Editing an antibody Fv against a Vibrio aminotransferase

The target was a class III-fold pyridoxal phosphate-dependent aminotransferase from Vibrio, possibly a single domain of it: CGGYAVCFMHGPTFMGNPLACAVATASLELIEQGDWQQQTQQIEMLFSELLPKLEEYDLVKNTRWLGAIGVVETHRPVNMETIQALFVEHGVWIRPFGNLIYMMPPFISKPEDIEKLINAIDAALQRKDCFAS

The starting Fv, with each chain numbered sequentially: VH: EVQLQESGPSLVKPSQTLSLTCSVTGDTTRKKYRSWIRKFPGNKLEYMGYINYDGKTDYHPSLKSRISITRDTSKNQYYLQLNSVTTEDTATYYCASMHSGVWGAGTTVTVSS VL: DIVLTQSPATLSVTPGDSVSLSCRASQSIDEDLHWYQQKSHESPRLLIKYASELASGIPSRFSGSGSGTDFTLSINSVETEDFGMYFCQQDYDLLDTFGGGTKLEIK

Structure prediction before any mutation:
């Protein structure tokens, strides 16, 4: 689907459907270690409390989560150069593409690790140049 | 609830520097970028530039040689300097939080001999 | 620079009429178009964000539509407090631009 596949993929190495890939990975890890279910549920609870607060920015169209996967969708595409530099400064690995900023923390992540990810996205949303084309 | 208030002189002579202050209240938990916009006689609006909380700025190309936007984070104040003004700089000047659509009341500056 | 062209320049209506205001961009700006109202001696008031989202506290008689280059602000059943100037604004680029405005006045 040349143009149509490009519309869904938005150019990342994850085939344009990073949520589906992340869900498959998380499912395999849950099967391998029983306490991953509890760890995933803890991360999901933190996302449910922290991500909706980002919707106070007009730029944020919505937030959503599934297990250990969190997503912030914006009205404007990210400026990749600027936002990636900011994420490096914050010591986080977050994969933005197009209008999506998604997180797939390891299941062993602690609450402070999750807060660090959210704080990095919040810092990006405070800057005009992280979302200018 | 964020509130912005511009202050500064209402009259500036040609060739001098226009200096304005934006005082921000009610937004102490979020470190957001701030913008300066001016409205000319005849209702034309011009975006002059912005400053991020970390101090990074970008300016309208026609103003780059004579504009400076700075801030004092401890006072939550933002400053506009416009050098070498002419009568064509007569306008109402606004500071704004464009990410939330909130503008100050504006201050009218006349540049006249 | 992205040029925003508003039309008509003036729109004379009677309270109760429904109206539409146009803003056309010189290039595609996706949905990055916002609508403001400015009454005499007041600061601009955000009405619509991102082409179609109603800003907080704005009456539901206001609505917005469009994407790309053509955008419309609609007021269903104009009320007396709605008269004033209306501007569109884009922030697709790093440096915003504004339309020239439409004056909504009583017939």
């Amino acid at each position: 689907c040349g143009g149509y596949a490009v519309c869904f993929m938005h150019g990342p190495t994850f085939m344009g459907n990073p949520l589906a890939c992340a869900v498959a990975t998380a499912s395999l890890e849950l099967i391998e270690q029983g306490d991953w279910q509890q760890q995933t549920q803890q991360i999901e609870m933190l996302f449910s409390e922290l991500l909706p607060k980002l919707e106070e920015y007009d730029l944020v169209k919505n937030t959503r989560w599934l297990g250990a996967i969190g997503v912030v969708e914006t009205h404007r595409p990210v400026n990749m150069e600027t936002i990636q530099a900011l994420f490096v400064e914050h010591g986080v690995w977050i994969r933005p593409f197009g209008n999506l900023i998604y997180m797939m923390p390891p299941f062993i992540s602690k609450p402070e690790d999750i807060e660090k990810l959210i704080n990095a996205i919040d810092a990006a949303l405070q800057r005009k140049d992280c979302f200018a084309s | 609830e964020v509130q912005l208030q511009e202050s500064g002189p209402s009259l500036v002579k040609p060739s001098q520097t226009l200096s304005l202050t934006c005082s921000v209240t009610g937004d102490t938990t979020r470190k957001k970028y701030r913008s300066w916009i001016r409205k000319f006689p005849g209702n034309k609006l011009e975006y002059m530039g912005y400053i991020n909380y970390d101090g990074k700025t970008d300016y309208h190309p026609s103003l780059k040689s004579r504009i400076s936007i700075t801030r004092d984070t401890s006072k939550n104040q933002y400053y506009l300097q416009l050098n070498s003004v002419t009568t064509e700089d007569t306008a109402t000047y606004y500071c704004a939080s464009m990410h939330s659509g909130v503008w100050g009341a504006g201050t009218t500056v006349t540049v006249s001999s | 620079d992205i040029v925003l062209t508003q039309s008509p320049a003036t729109l004379s209506v009677t309270p109760g009429d429904s109206v539409s205001l146009s803003c056309r961009a010189s290039q595609s700006i996706d949905e990055d178009l916002h609508w403001y109202q400015q009454k005499s001696h007041e600061s601009p008031r955000l009405l619509i964000k991102y082409a179609s989202e109603l800003a907080s506290g704005i009456p539901s008689r206001f609505s917005g539509s469009g994407s790309g280059t053509d955008f419309t602000l609609s007021i269903n059943s104009v009320e007396t407090e709605d008269f004033g100037m209306y501007f569109c604004q884009q922030d697709y680029d790093l440096l915003d631009t504004f339309g020239g405005g439409t004056k909504l006045e009583i017939k």

All structures and outcomes here are unverified predictions from a structural model, not measurements.

The first mutant combined heavy-chain Y50→H, D54→Y and S100→N, and was predicted to reduce affinity. In CDR-H2, Y50 had packed against target K128, whereas histidine held no steady contact. Y54 rested on target A123 but gave up the aspartate's salt bridge to target R127. N100, in CDR-H3, remained peripheral. The CDR-H2 losses probably outweighed gains elsewhere, and the starting design remained the baseline.

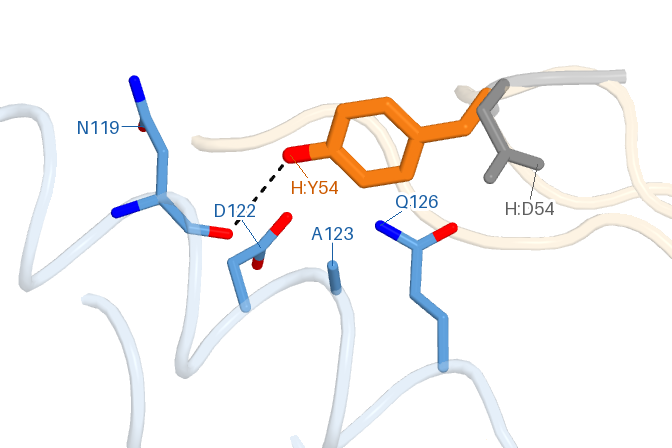
Heavy-chain D54→Y near target N119, D122, A123 and Q126, with the old side chain gray, the new one orange and target residues blue. These views use one predicted model apiece and draw its polar contacts as dashes; the text follows the consensus of the predictions, so the two can differ.

Light-chain D93→T, in CDR-L3, seemed favorable to binding in the model and entered the baseline. Both side chains only grazed target A132 and S133, with threonine also brushing K128, so the contacts did not explain the gain. Removing a negative charge near the end of the target chain may have helped.

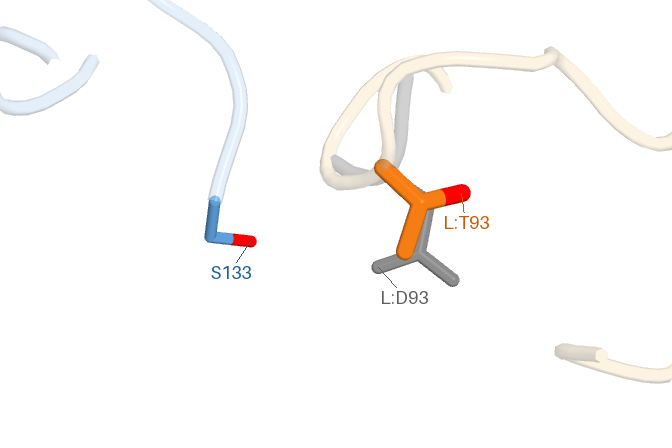
Light-chain D93→T beside target S133.

With heavy-chain K56→D and light-chain Y50→Q and L94→Y, predicted engagement waned sharply. The model could not place this mutant reliably, leaving only the old contacts to reason from. Heavy-chain K56 had formed a salt bridge with target D129, which an aspartate would be expected to repel. Light-chain Y50 had covered target D58, L59 and H75, and L94 had lain against target K128, D129 and A132.

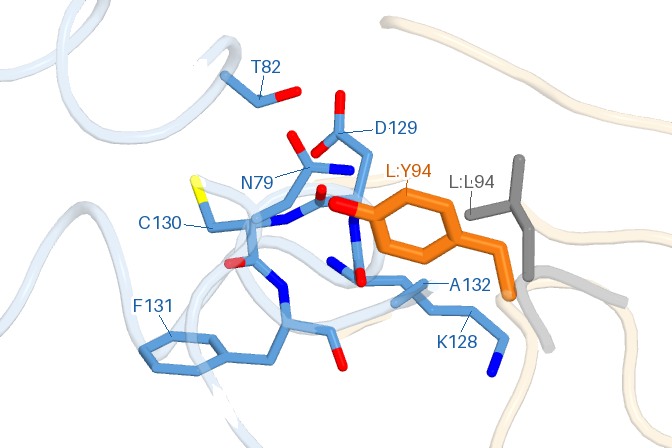
Light-chain L94→Y, laid onto the baseline pose, with target N79, T82 and K128 through A132.

All told, the mutant with heavy-chain R30→M and light-chain E53→Y and D91→Q was predicted to bind more weakly. Each edit removed a charge. In CDR-H1, R30 had formed salt bridges with target E56 and D122, while methionine found no stable partner. In CDR-L2, Y53 replaced a hydrogen bond to target H75 with packing. In CDR-L3, Q91 lost the salt bridge to target R76.

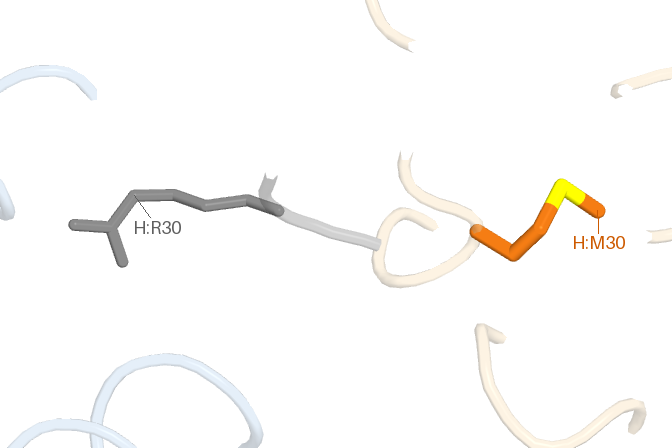
Heavy-chain R30→M, with no target residue near enough to be drawn.

The binder with heavy-chain Y33→L and light-chain D32→Q was expected to bind less avidly than the baseline. L33, in CDR-H1, still met target K128, but the tyrosine's packing on target R127 and backbone hydrogen bond to Q126 disappeared. Q32, in CDR-L1, stayed against target R76 without a salt bridge. The effects of the two edits could not be separated.

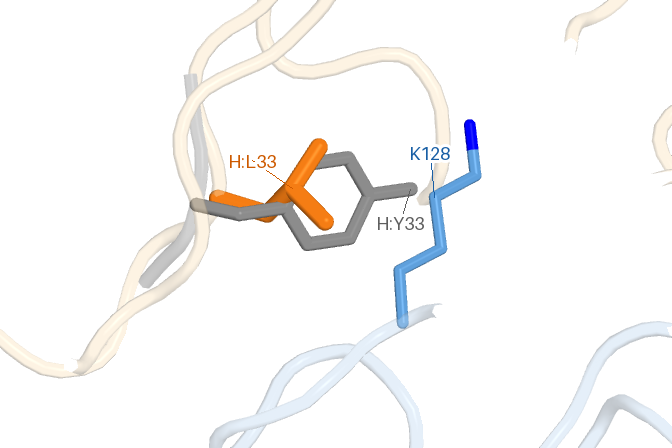
Heavy-chain Y33→L beside target K128.

Heavy-chain K31→R and N52→Q, together with light-chain T93→D, were computed to be strongly affinity-reducing. R31 gained packing on target Q126, and Q52 kept the asparagine's contacts with target R127, K128 and D129. Heavy-chain Y47 and K56 lost some packing, but the contacts hardly accounted for so large a drop. Undoing the favorable light-chain T93 edit plausibly contributed.

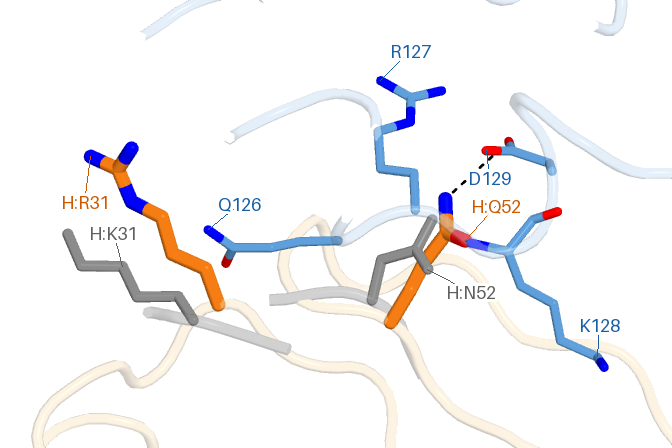
Heavy-chain N52→Q and K31→R with target Q126, R127, K128 and D129.

Heavy-chain R30→K, N52→Q and S100→V appeared unfavorable to predicted binding. Q52 again held target R127 through D129, and V100 only skimmed target E56 and D58. The clearest loss was at position 30, where lysine kept the charge but not the salt bridges to target E56 and D122. Arginine's longer reach and broader hydrogen-bonding group may have mattered.

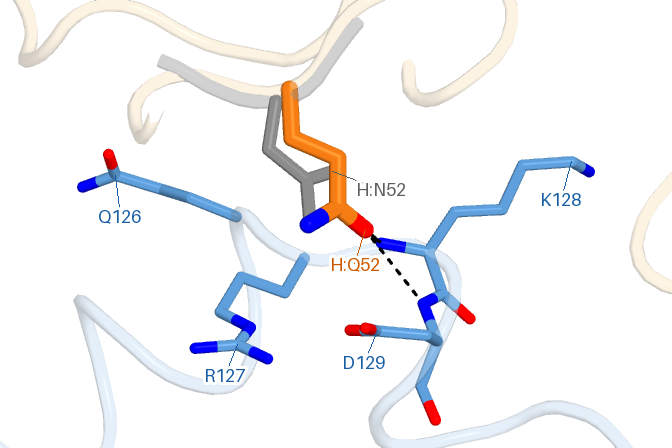
Heavy-chain N52→Q with target Q126 through D129.

Modelled engagement fell steeply with heavy-chain Y33→Q and K56→F and light-chain Y50→L. No trustworthy pose emerged. The edits removed the aromatic rings lying on target R127 and K128 and on target D58, L59 and H75, along with the charge paired with target D129. Both mutants that could not be placed had altered heavy-chain K56 and light-chain Y50, suggesting that at least one was important.

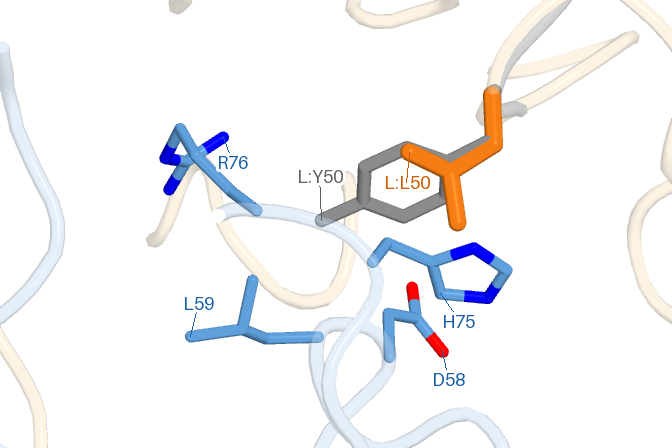
Light-chain Y50→L, laid onto the baseline pose, with target D58, L59, H75 and R76.

Overall, the mutant with heavy-chain K32→G and light-chain D32→S was predicted to bind more strongly, and it became the baseline. Glycine gave up the lysine's packing on target Y57, and serine stayed against target R76 without the salt bridge. Nearby, however, light-chain E31 gained a salt bridge to target K61 and a hydrogen bond to H75, while light-chain Y50 hydrogen-bonded to target R76. Smaller side chains may have let these neighbors settle closer.

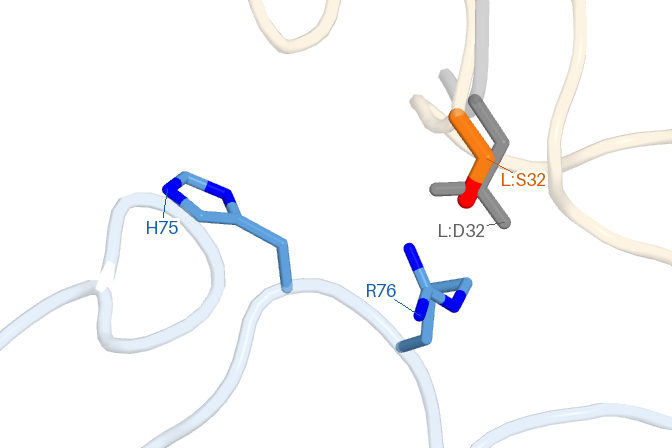
Light-chain D32→S with target H75 and R76.

The binder with heavy-chain N52→Q alone was expected to bind about as avidly as the baseline, and the edit was not kept. The longer amide preserved packing on target R127 and hydrogen bonds to K128 and D129. This suggested that the earlier mutants containing it had suffered mainly from their other edits.

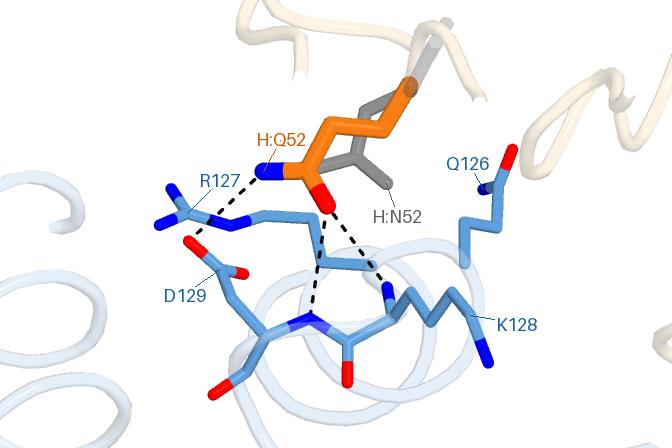
Heavy-chain N52→Q beside target Q126, R127, K128 and D129.

Heavy-chain H99→N and S100→G with light-chain Y92→S were predicted to enhance affinity, and all were carried forward. In CDR-H3, H99 and S100 had only brushed target D58. Now N99 hydrogen-bonded to the backbone of target E56 and D58 and packed on Y57, while the G100 backbone bonded to target D58. A compact amide beside a flexible glycine probably suited this stretch of the target. Light-chain S92 lost the tyrosine's hold on target S133, against which light-chain L94 now packed.

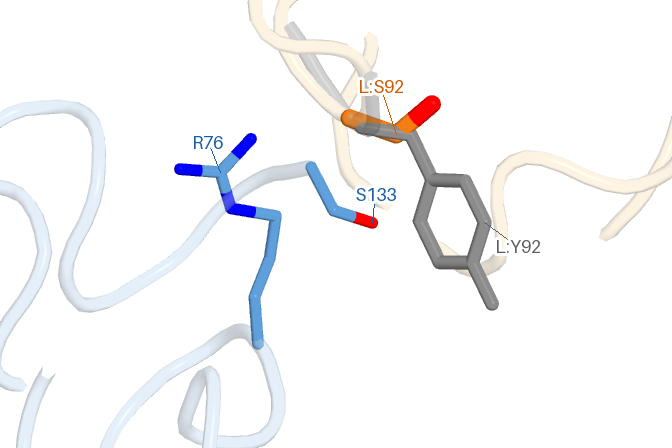
Light-chain Y92→S with target R76 and S133.

Heavy-chain K56→R with light-chain T93→S seemed inconsequential for binding in the model, so the baseline stood. Arginine retained the salt bridge to target D129 and added packing, while serine, like threonine, stayed at the fringe near target A132. Both edits preserved the existing chemistry.

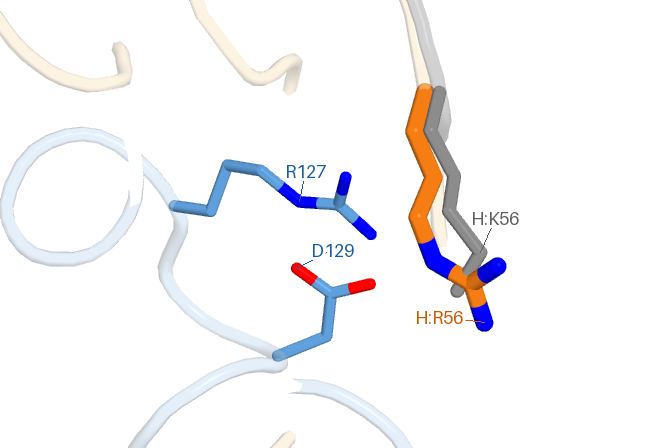
Heavy-chain K56→R with target R127 and D129.

Predicted engagement waned with heavy-chain Y50→Q and light-chain T93→M. Q50 still packed on target K128 and added a hydrogen bond, while M93 packed on target S133 as light-chain L94 lost that contact. These changes did not clearly explain the decline, although an aromatic ring may cover the target's lysine better than a flexible amide.

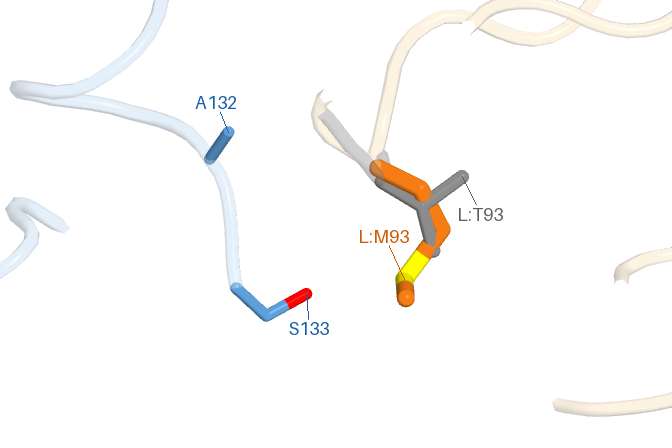
Light-chain T93→M with target A132 and S133.

On balance, the mutant with heavy-chain G32→F and N99→V and light-chain L94→Y was computed to bind more weakly. F32 gained packing on target Y57 and Q126, but V99, lacking a polar side chain, lost the hydrogen bonds to the backbone of target E56 and D58. Y94 reached target N79 with a hydrogen bond while leaving target K128. The added aromatic contacts apparently did not repay these losses.

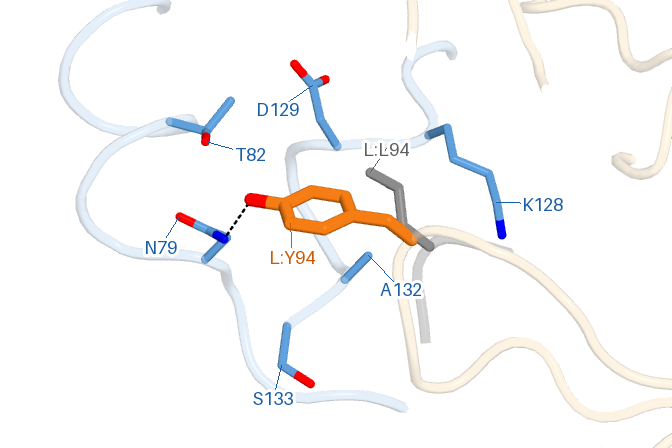
Light-chain L94→Y with target N79, T82, K128, D129, A132 and S133.

The binder with light-chain D91→W was expected to bind far less avidly than the baseline. Tryptophan packed on target L59 and R76 and kept the backbone hydrogen bond to R76, but lost the salt bridge. Heavy-chain N99 and G100 also lost their hydrogen bonds to target D58. The bulky ring probably both removed a useful charge pair and disturbed CDR-H3.

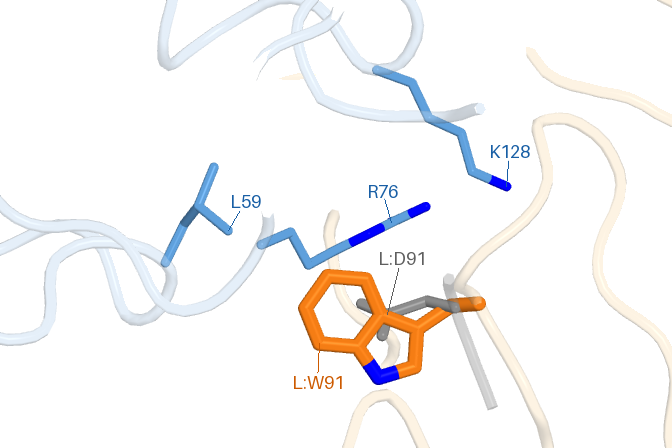
Light-chain D91→W with target L59, R76 and K128.

The best design carried heavy-chain K32→G, H99→N and S100→G and light-chain D32→S, Y92→S and D93→T, and was predicted to bind far better than the start: VH: EVQLQESGPSLVKPSQTLSLTCSVTGDTTRKGYRSWIRKFPGNKLEYMGYINYDGKTDYHPSLKSRISITRDTSKNQYYLQLNSVTTEDTATYYCASMNGGVWGAGTTVTVSS VL: DIVLTQSPATLSVTPGDSVSLSCRASQSIDESLHWYQQKSHESPRLLIKYASELASGIPSRFSGSGSGTDFTLSINSVETEDFGMYFCQQDSTLLDTFGGGTKLEIK

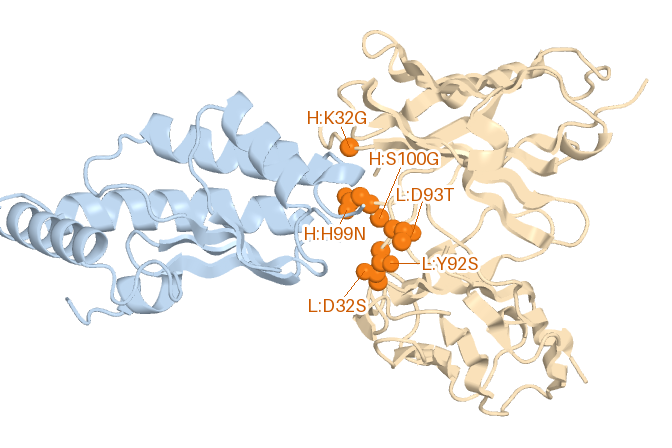
The whole final complex, with the target pale blue, the binder pale orange and side chains that differ from the start as orange spheres.

For this target, the predictions favored complementary charges: heavy-chain R30 against target E56, heavy-chain D54 against R127, a basic heavy-chain residue 56 against D129, and light-chain K49, D91 and D96 against target D58, R76 and K128, respectively. They favored keeping heavy-chain Y33 and Y50 and light-chain L94 around target K128, light-chain Y50 over target D58, L59 and H75, and an amide at heavy-chain 52. Heavy-chain N99 and G100 suited the target's E56 to D58 stretch, and the best design had small residues at position 32 of both chains and at light-chain 92 and 93, though most of these preferences came from combined edits. The clearest things to avoid were aspartate at light-chain 93 and replacing the light-chain D91 charge with bulk.